# Designing a nanobody against an ACT domain-containing protein

The target is an ACT domain-containing protein from Bacillota.

Target sequence: MVQQLSVFLQNKPGKLAALTRALAEGGIDIRALSIADTTDFGILRLLVSDTAKAKAILDAGNYAAGITGVTVVAVPDVPGGLARVLTLLADGGVDIEYMYSLIGRGEDRAYMVFRVSDEARLLALLEQDGLSTIADAQLGIR

Starting nanobody, numbered sequentially like the target: QVQLQESGGGLVQAGGSLRLSCAASGNTSRIKTMGWYRQAPGKEREFVAAIDSLDEIFYADSVKGRFTISRDNAKNTVYLQMNSLKPEDTAVYYCASDLGRYWGQGTQVTVSS

Co-folded model of the target and the binder:
Amino acid sequence: MVQQLSVFLQNKPGKLAALTRALAEGGIDIRALSIADTTDFGILRLLVSDTAKAKAILDAGNYAAGITGVTVVAVPDVPGGLARVLTLLADGGVDIEYMYSLIGRGEDRAYMVFRVSDEARLLALLEQDGLSTIADAQLGIR
Amino acid sequence: QVQLQESGGGLVQAGGSLRLSCAASGNTSRIKTMGWYRQAPGKEREFVAAIDSLDEIFYADSVKGRFTISRDNAKNTVYLQMNSLKPEDTAVYYCASDLGRYWGQGTQVTVSS
Repeated sequence: MVQQLSVFLQNKPGKLAALTRALAEGGIDIRALSIADTTDFGILRLLVSDTAKAKAILDAGNYAAGITGVTVVAVPDVPGGLARVLTLLADGGVDIEYMYSLIGRGEDRAYMVFRVSDEARLLALLEQDGLSTIADAQLGIR
Repeated sequence: QVQLQESGGGLVQAGGSLRLSCAASGNTSRIKTMGWYRQAPGKEREFVAAIDSLDEIFYADSVKGRFTISRDNAKNTVYLQMNSLKPEDTAVYYCASDLGRYWGQGTQVTVSS
């Protein structure tokens, strides 16, 4: 599993900008980002270059932040590549809680983050279909 | 539609404990997140704690180490165990699902010094 930072934020002007500035001042690079929100609140999900350091920065700023394990899948960066993965998971009965992409990509691969109901089943399905997961070190995450 | 009902509020001395409950009913199968918020008189409603369907937990900094959120999926109920209560914890506590899509009516917590 890859370590994700999850941050609970109030949806007020400048909150996200302030958070990203705090990380930048600490030398943290953001590798993936997703926001799920309503009118008043949101959950910000991040993959960063140094998870422990970023967590400490966010704690010092009094952010409600936690660390969650997620799976990163290398998806063929061609038409139908994501559909193949999503079909594999649907056919295998794996429910996706959420997913998002990394910022940037390899030449012929897109990296997709998954949080799923059954991670062991996800890994088994990926292996059967010859698809790869990606570790922290392969993403340059300390 | 989802209905949320809080219980467990009351008056407690500083240093004491309370346990809040939030029972969800209605169309609960699609709830992703349940959480607690509070509002003191003359202040904005603030986040306290939340838990998602896969047990990812969030706490406001002001309650970390003192409050514990948990849930019972069989009962569609979320709990907030509040320990080491302080007068500044005095507020109406609201249960909410899905980051504030549905709200309960609130339960009063009063911490006396």

All structures and binding outcomes here are computational estimates, and none has been measured.

## 1. Asparagine at position 56

The first candidate puts asparagine in place of the nanobody's Glu56, in CDR2, and is predicted to diminish binding sharply. Glutamate hydrogen-bonds to the target's Ser6 and Thr68, rests against Thr68 and forms a salt bridge with Arg115. Asparagine yields no reliable pose; it may be too short to reach these polar partners.

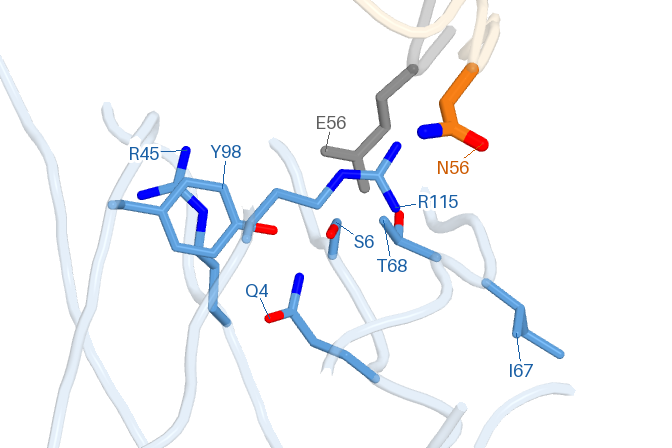
Asparagine (orange) replaces Glu56 (gray) near the target's Ser6, Thr68 and Arg115 (blue). These views use one predicted model apiece and draw its polar contacts as dashes; only those that persist from model to model count as bonds in the text.

## 2. Glutamine at position 58

Glutamine in place of Phe58, also in CDR2, scores below the starting design. The ring lies against Ser6, Phe8 and Ile43 on the target's strands. With glutamine the complex cannot be modelled confidently, perhaps because a flexible amide covers this largely nonpolar patch poorly.

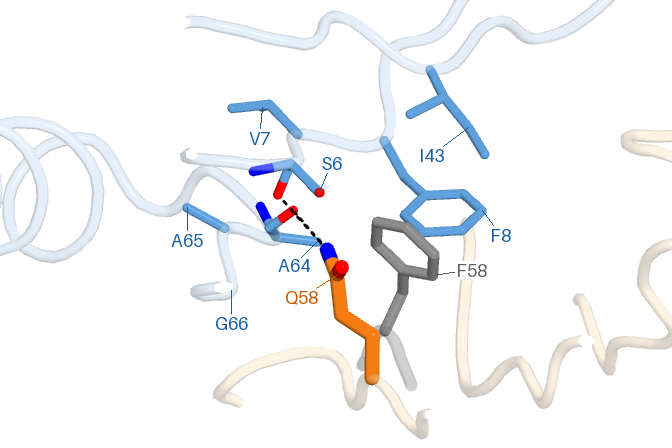
Glutamine replaces Phe58 near the target's Ser6, Phe8 and Ile43.

## 3. Leucine at position 56

Leucine in place of Glu56 is predicted to boost binding. It gives up glutamate's hydrogen bonds and salt bridge but packs against the target's Gly66 and Thr68, suggesting that nonpolar contact can substitute for them. The nanobody's Phe58 also reaches target Ala64, and its Asp52 no longer sits near the like-charged target Glu97. This becomes the best design so far.

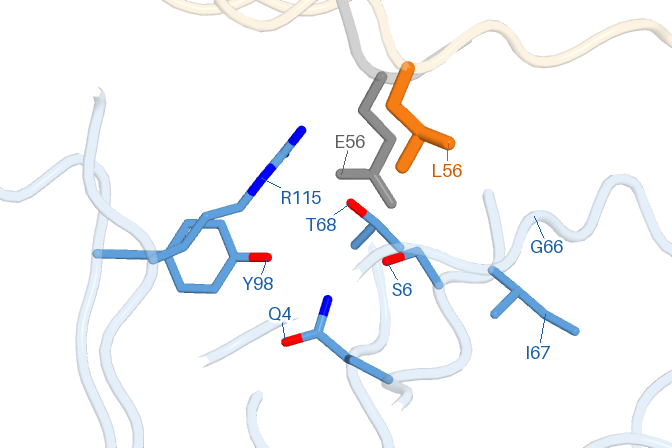
Leucine replaces Glu56 near the target's Gly66, Thr68 and Arg115.

## 4. Arginine at position 53

With arginine in place of Ser53 in CDR2, the candidate scores above the best design so far. Serine hydrogen-bonds to the target's Glu97. Arginine lies along that residue and forms salt bridges with it and Asp95, so its length and positive charge appear to suit this acidic spot. The nanobody's Leu99 also gains contact with target Phe41. Arg53 is carried forward with Leu56.

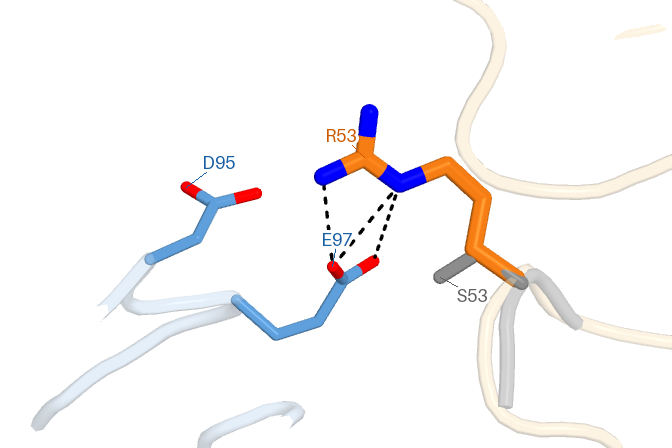
Arginine replaces Ser53 beside the target's Asp95 and Glu97.

## 5. Leucine at position 58

Putting leucine in place of Phe58 greatly diminishes predicted binding. Phenylalanine now spans the target's Ser6, Val7, Phe8, Ile43 and Ala64, whereas leucine meets only Ala65. The nanobody's Phe47 picks up Ala64, but Leu56 loses target Thr68 and Leu99 loses Asp37. Hydrophobicity alone seems insufficient without the broad ring.

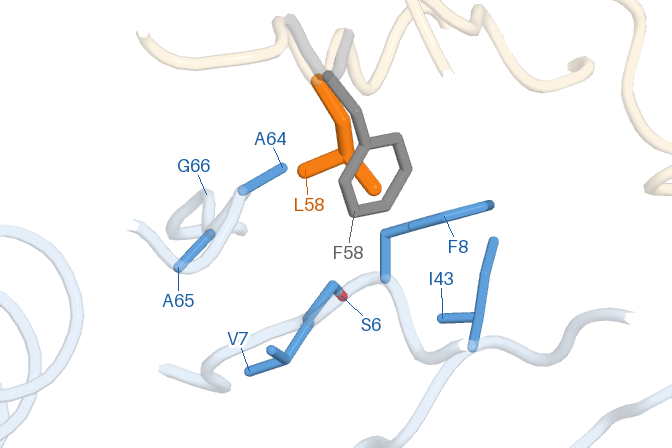
Leucine replaces Phe58 near the target's Phe8, Ile43 and Ala65.

## 6. Tyrosine at position 58

Tyrosine in place of Phe58 scores far below the best design so far. No trustworthy pose emerges, although only a hydroxyl is added. The patch around the target's Val7, Phe8 and Ile43 may lack room or a partner for that group.

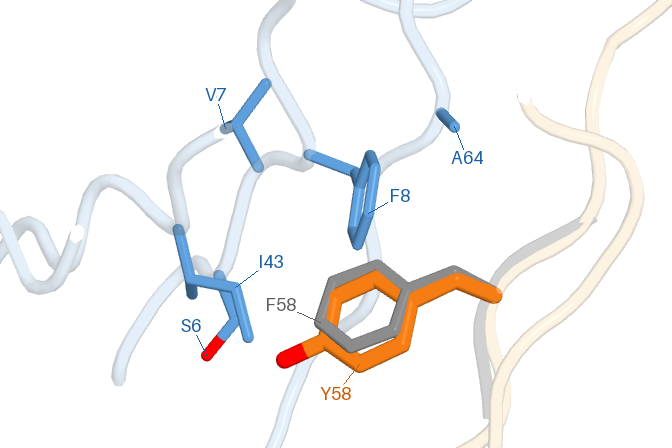
Tyrosine replaces Phe58 near the target's Val7, Phe8 and Ile43.

## 7. Tyrosine at position 52

A large drop in predicted binding follows from tyrosine in place of Asp52, in CDR2. Aspartate forms a salt bridge with the target's Arg115, while tyrosine leaves the pose uncertain. A bulky, neutral ring probably makes a poor substitute for a carboxylate beside arginine.

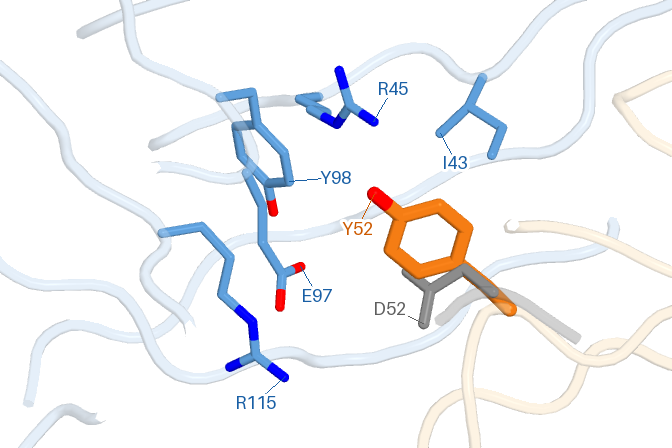
Tyrosine replaces Asp52 near the target's Arg45 and Arg115.

## 8. Phenylalanine at position 53

Phenylalanine in place of Arg53 is predicted to diminish binding severely. It cannot reproduce arginine's salt bridges to the target's Asp95 and Glu97, and no dependable pose is found. A nonpolar ring likely mismatches these acids.

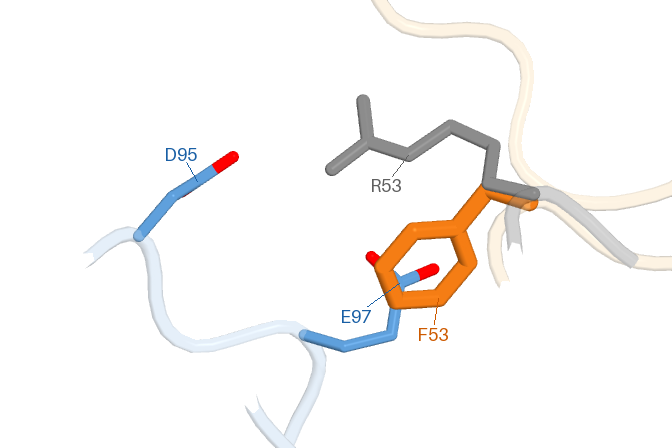
Phenylalanine replaces Arg53 near the target's Asp95 and Glu97, with the variant overlaid on the earlier pose.

## 9. Glutamate at position 52

Glutamate in place of Asp52 boosts predicted binding. The charge stays, but the salt bridge moves from the target's Arg115 to Arg45, and the longer side chain also touches Ile43. The extra reach seems to outweigh the loss of the bridge between nanobody Arg53 and target Asp95. Glu52 joins Arg53 and Leu56 in the best design so far.

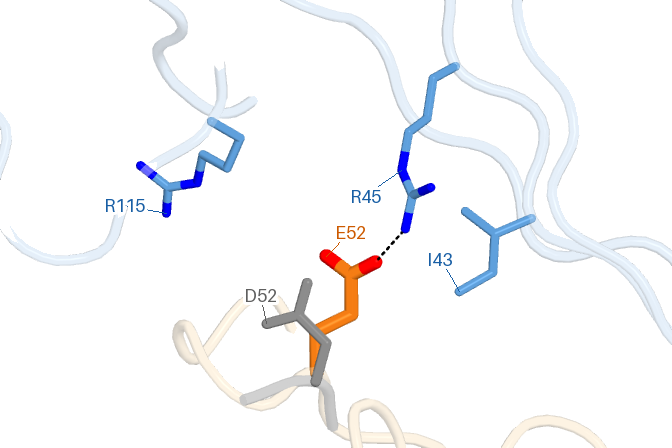
Glutamate replaces Asp52 near the target's Ile43, Arg45 and Arg115.

## 10. Tyrosine at position 54

This candidate, with tyrosine in place of Leu54 in CDR2, scores far below the best design so far. Leucine nestles against the target's Glu97, Arg115 and Ser117, with a backbone hydrogen bond to Arg115. Tyrosine still touches Glu97 and Arg115 but loses Ser117 and that bond, possibly because its bulk displaces the loop.

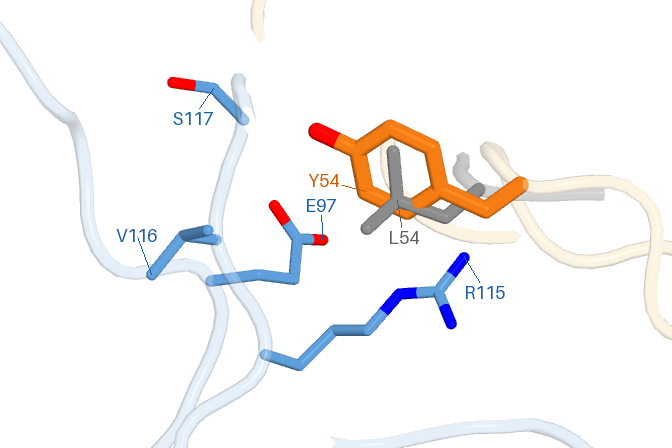
Tyrosine replaces Leu54 near the target's Glu97, Arg115 and Ser117.

## 11. Isoleucine at position 54

Isoleucine in place of Leu54 is expected to diminish binding substantially. Though the same size as leucine, it keeps no consistent target contact; branching nearer the backbone may spoil the fit. The nanobody's Arg53 now hydrogen-bonds to the backbone of target Val116 but presses against the like-charged Arg115. Glu52 also loses target Ile43, and Leu99 loses Phe41.

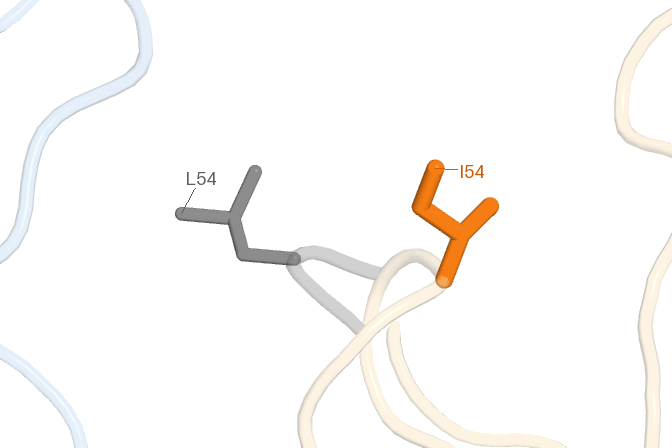
Isoleucine replaces Leu54, with the old nanobody overlaid on the new pose and no target residue close enough to draw.

## 12. Valine at position 53

Valine in place of Arg53 scores far below the best design so far. It still touches the target's Glu97 but cannot form arginine's salt bridge. The nanobody's Lys32 takes over that pairing, while Leu54 loses its backbone hydrogen bond to target Arg115. Charge supplied from elsewhere apparently does not compensate.

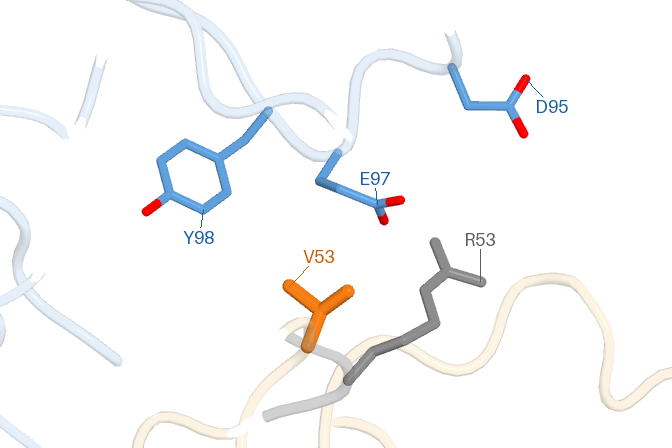
Valine replaces Arg53 near the target's Asp95 and Glu97.

## 13. Proline at position 99

In CDR3, proline in place of Leu99 is predicted to diminish binding steeply. Leucine contacts the target's Phe8, Asp37, Thr38, Phe41, Gly42 and Ile43, and makes a backbone hydrogen bond to Thr38. Proline gives no credible pose. Its short ring, constrained backbone and missing amide hydrogen could each contribute.

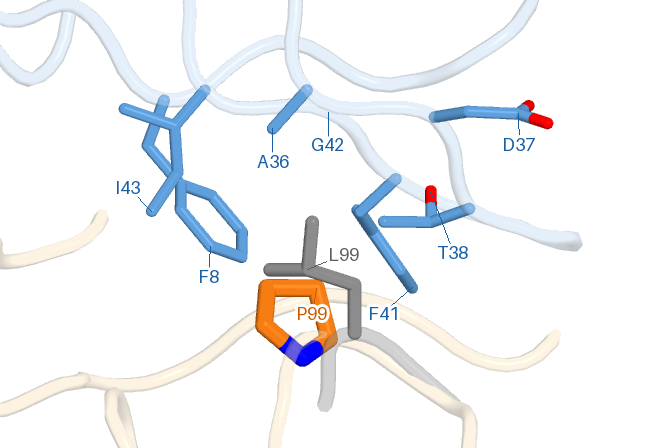
Proline replaces Leu99 near the target's Phe8, Thr38, Phe41 and Ile43.

## 14. Leucine at position 58, with Glu52 present

Leucine in place of Phe58, now alongside Glu52, scores far below the best design so far. Of the ring's target partners, it retains only Phe8. The nanobody's Glu52 also loses target Ile43, and Leu56 loses Thr68, suggesting that the ring helps seat its neighbours.

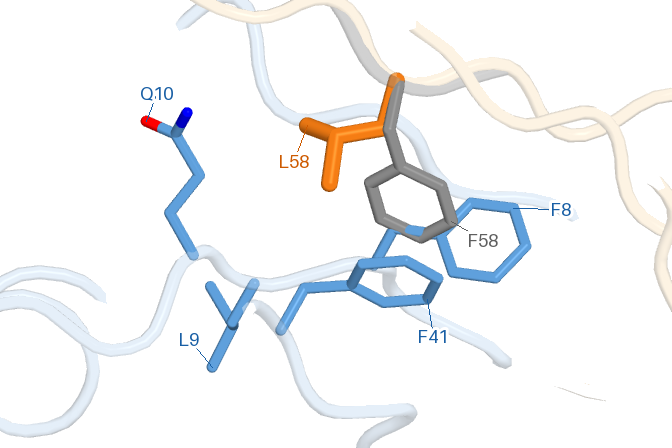
Leucine replaces Phe58 near the target's Phe8, Leu9 and Gln10, with the old nanobody overlaid on the new pose.

## 15. Asparagine at position 58

Predicted binding diminishes greatly with asparagine in place of Phe58. The model settles on no convincing arrangement. Small and polar, asparagine presumably cannot reproduce the ring's packing over the target's Val7, Phe8 and Ile43.

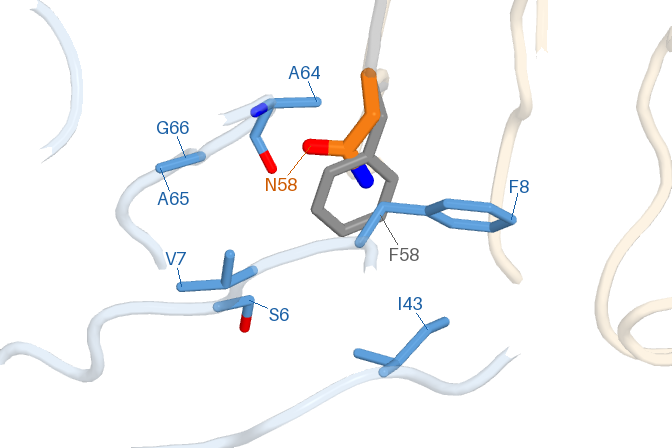
Asparagine replaces Phe58 near the target's Val7, Phe8 and Ile43, with the variant overlaid on the earlier pose.

## 16. Glutamine at position 56

Glutamine in place of Leu56 scores about level with the best design so far. It keeps contact with the target's Gly66, adds Ser6 and exchanges packing against Thr68 for a hydrogen bond. This site seems to accept either nonpolar contact or a polar group with more reach than asparagine. Leu56 stays.

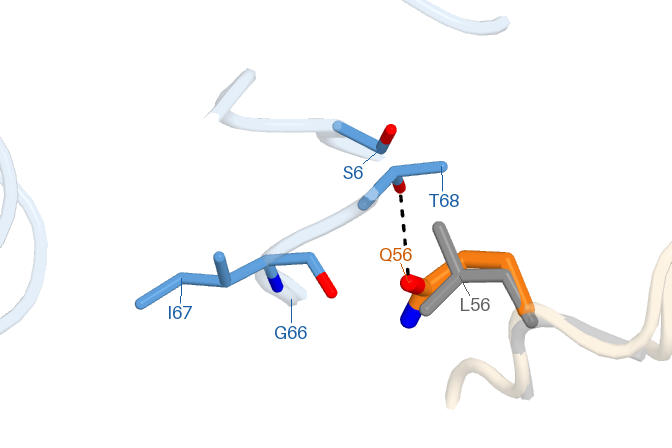
Glutamine replaces Leu56 near the target's Ser6, Gly66 and Thr68.

## 17. Methionine at position 50

Methionine in place of Ala50, in CDR2, is predicted to diminish binding markedly. It keeps alanine's contact with the target's Phe8 and adds Ile43, but appears to crowd its neighbours. The nanobody's Phe58 trades target Ile43 for Ala65, Leu99 loses Phe41, and Leu54 loses its backbone hydrogen bond to Arg115.

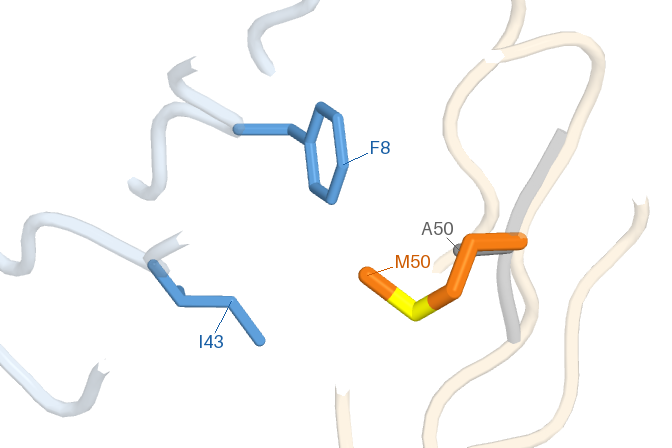
Methionine replaces Ala50 beside the target's Phe8 and Ile43.

## The resulting design

The best design overall is candidate 9, carrying Glu52, Arg53 and Leu56. It scores far above the starting nanobody, and its interface is predicted with confidence.

Final sequence: QVQLQESGGGLVQAGGSLRLSCAASGNTSRIKTMGWYRQAPGKEREFVAAIERLDLIFYADSVKGRFTISRDNAKNTVYLQMNSLKPEDTAVYYCASDLGRYWGQGTQVTVSS

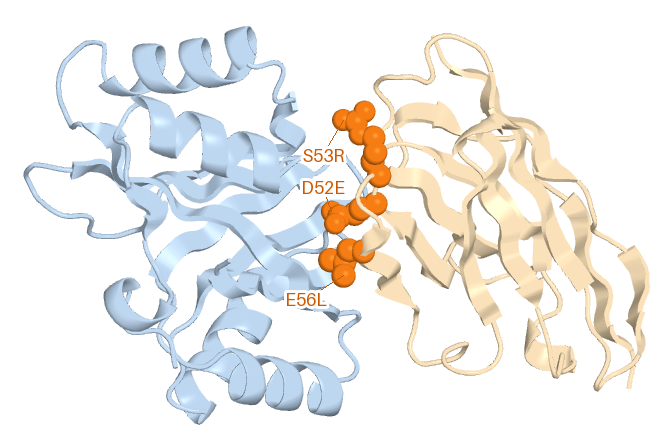
The final complex shows the target in pale blue, the nanobody in pale orange and the changed side chains as orange spheres.

## What this target wants from a binder

The predictions favor close nonpolar packing around the target's Phe8, Phe41 and Ile43. The nanobody supplies it with phenylalanine at 58, leucine at 99 and a small alanine at 50. Its Tyr37, Phe47 and Trp103 also contact this patch, though their importance is untested.

Nearby, the predictions favor complementary charges with long reach: glutamate at nanobody position 52 for target Arg45, and arginine at 53 for target Glu97. Position 54 does best with leucine, preserving the backbone hydrogen bond to target Arg115. Position 56 is more tolerant, taking leucine or glutamine against target Gly66 and Thr68.

They argue against extra bulk at 50, tyrosine at 52, nonpolar residues at 53, asparagine at 56 and proline at 99. Even the conservative replacements tried at 54 and 58 are predicted to diminish binding greatly, so exact shape appears to matter most there.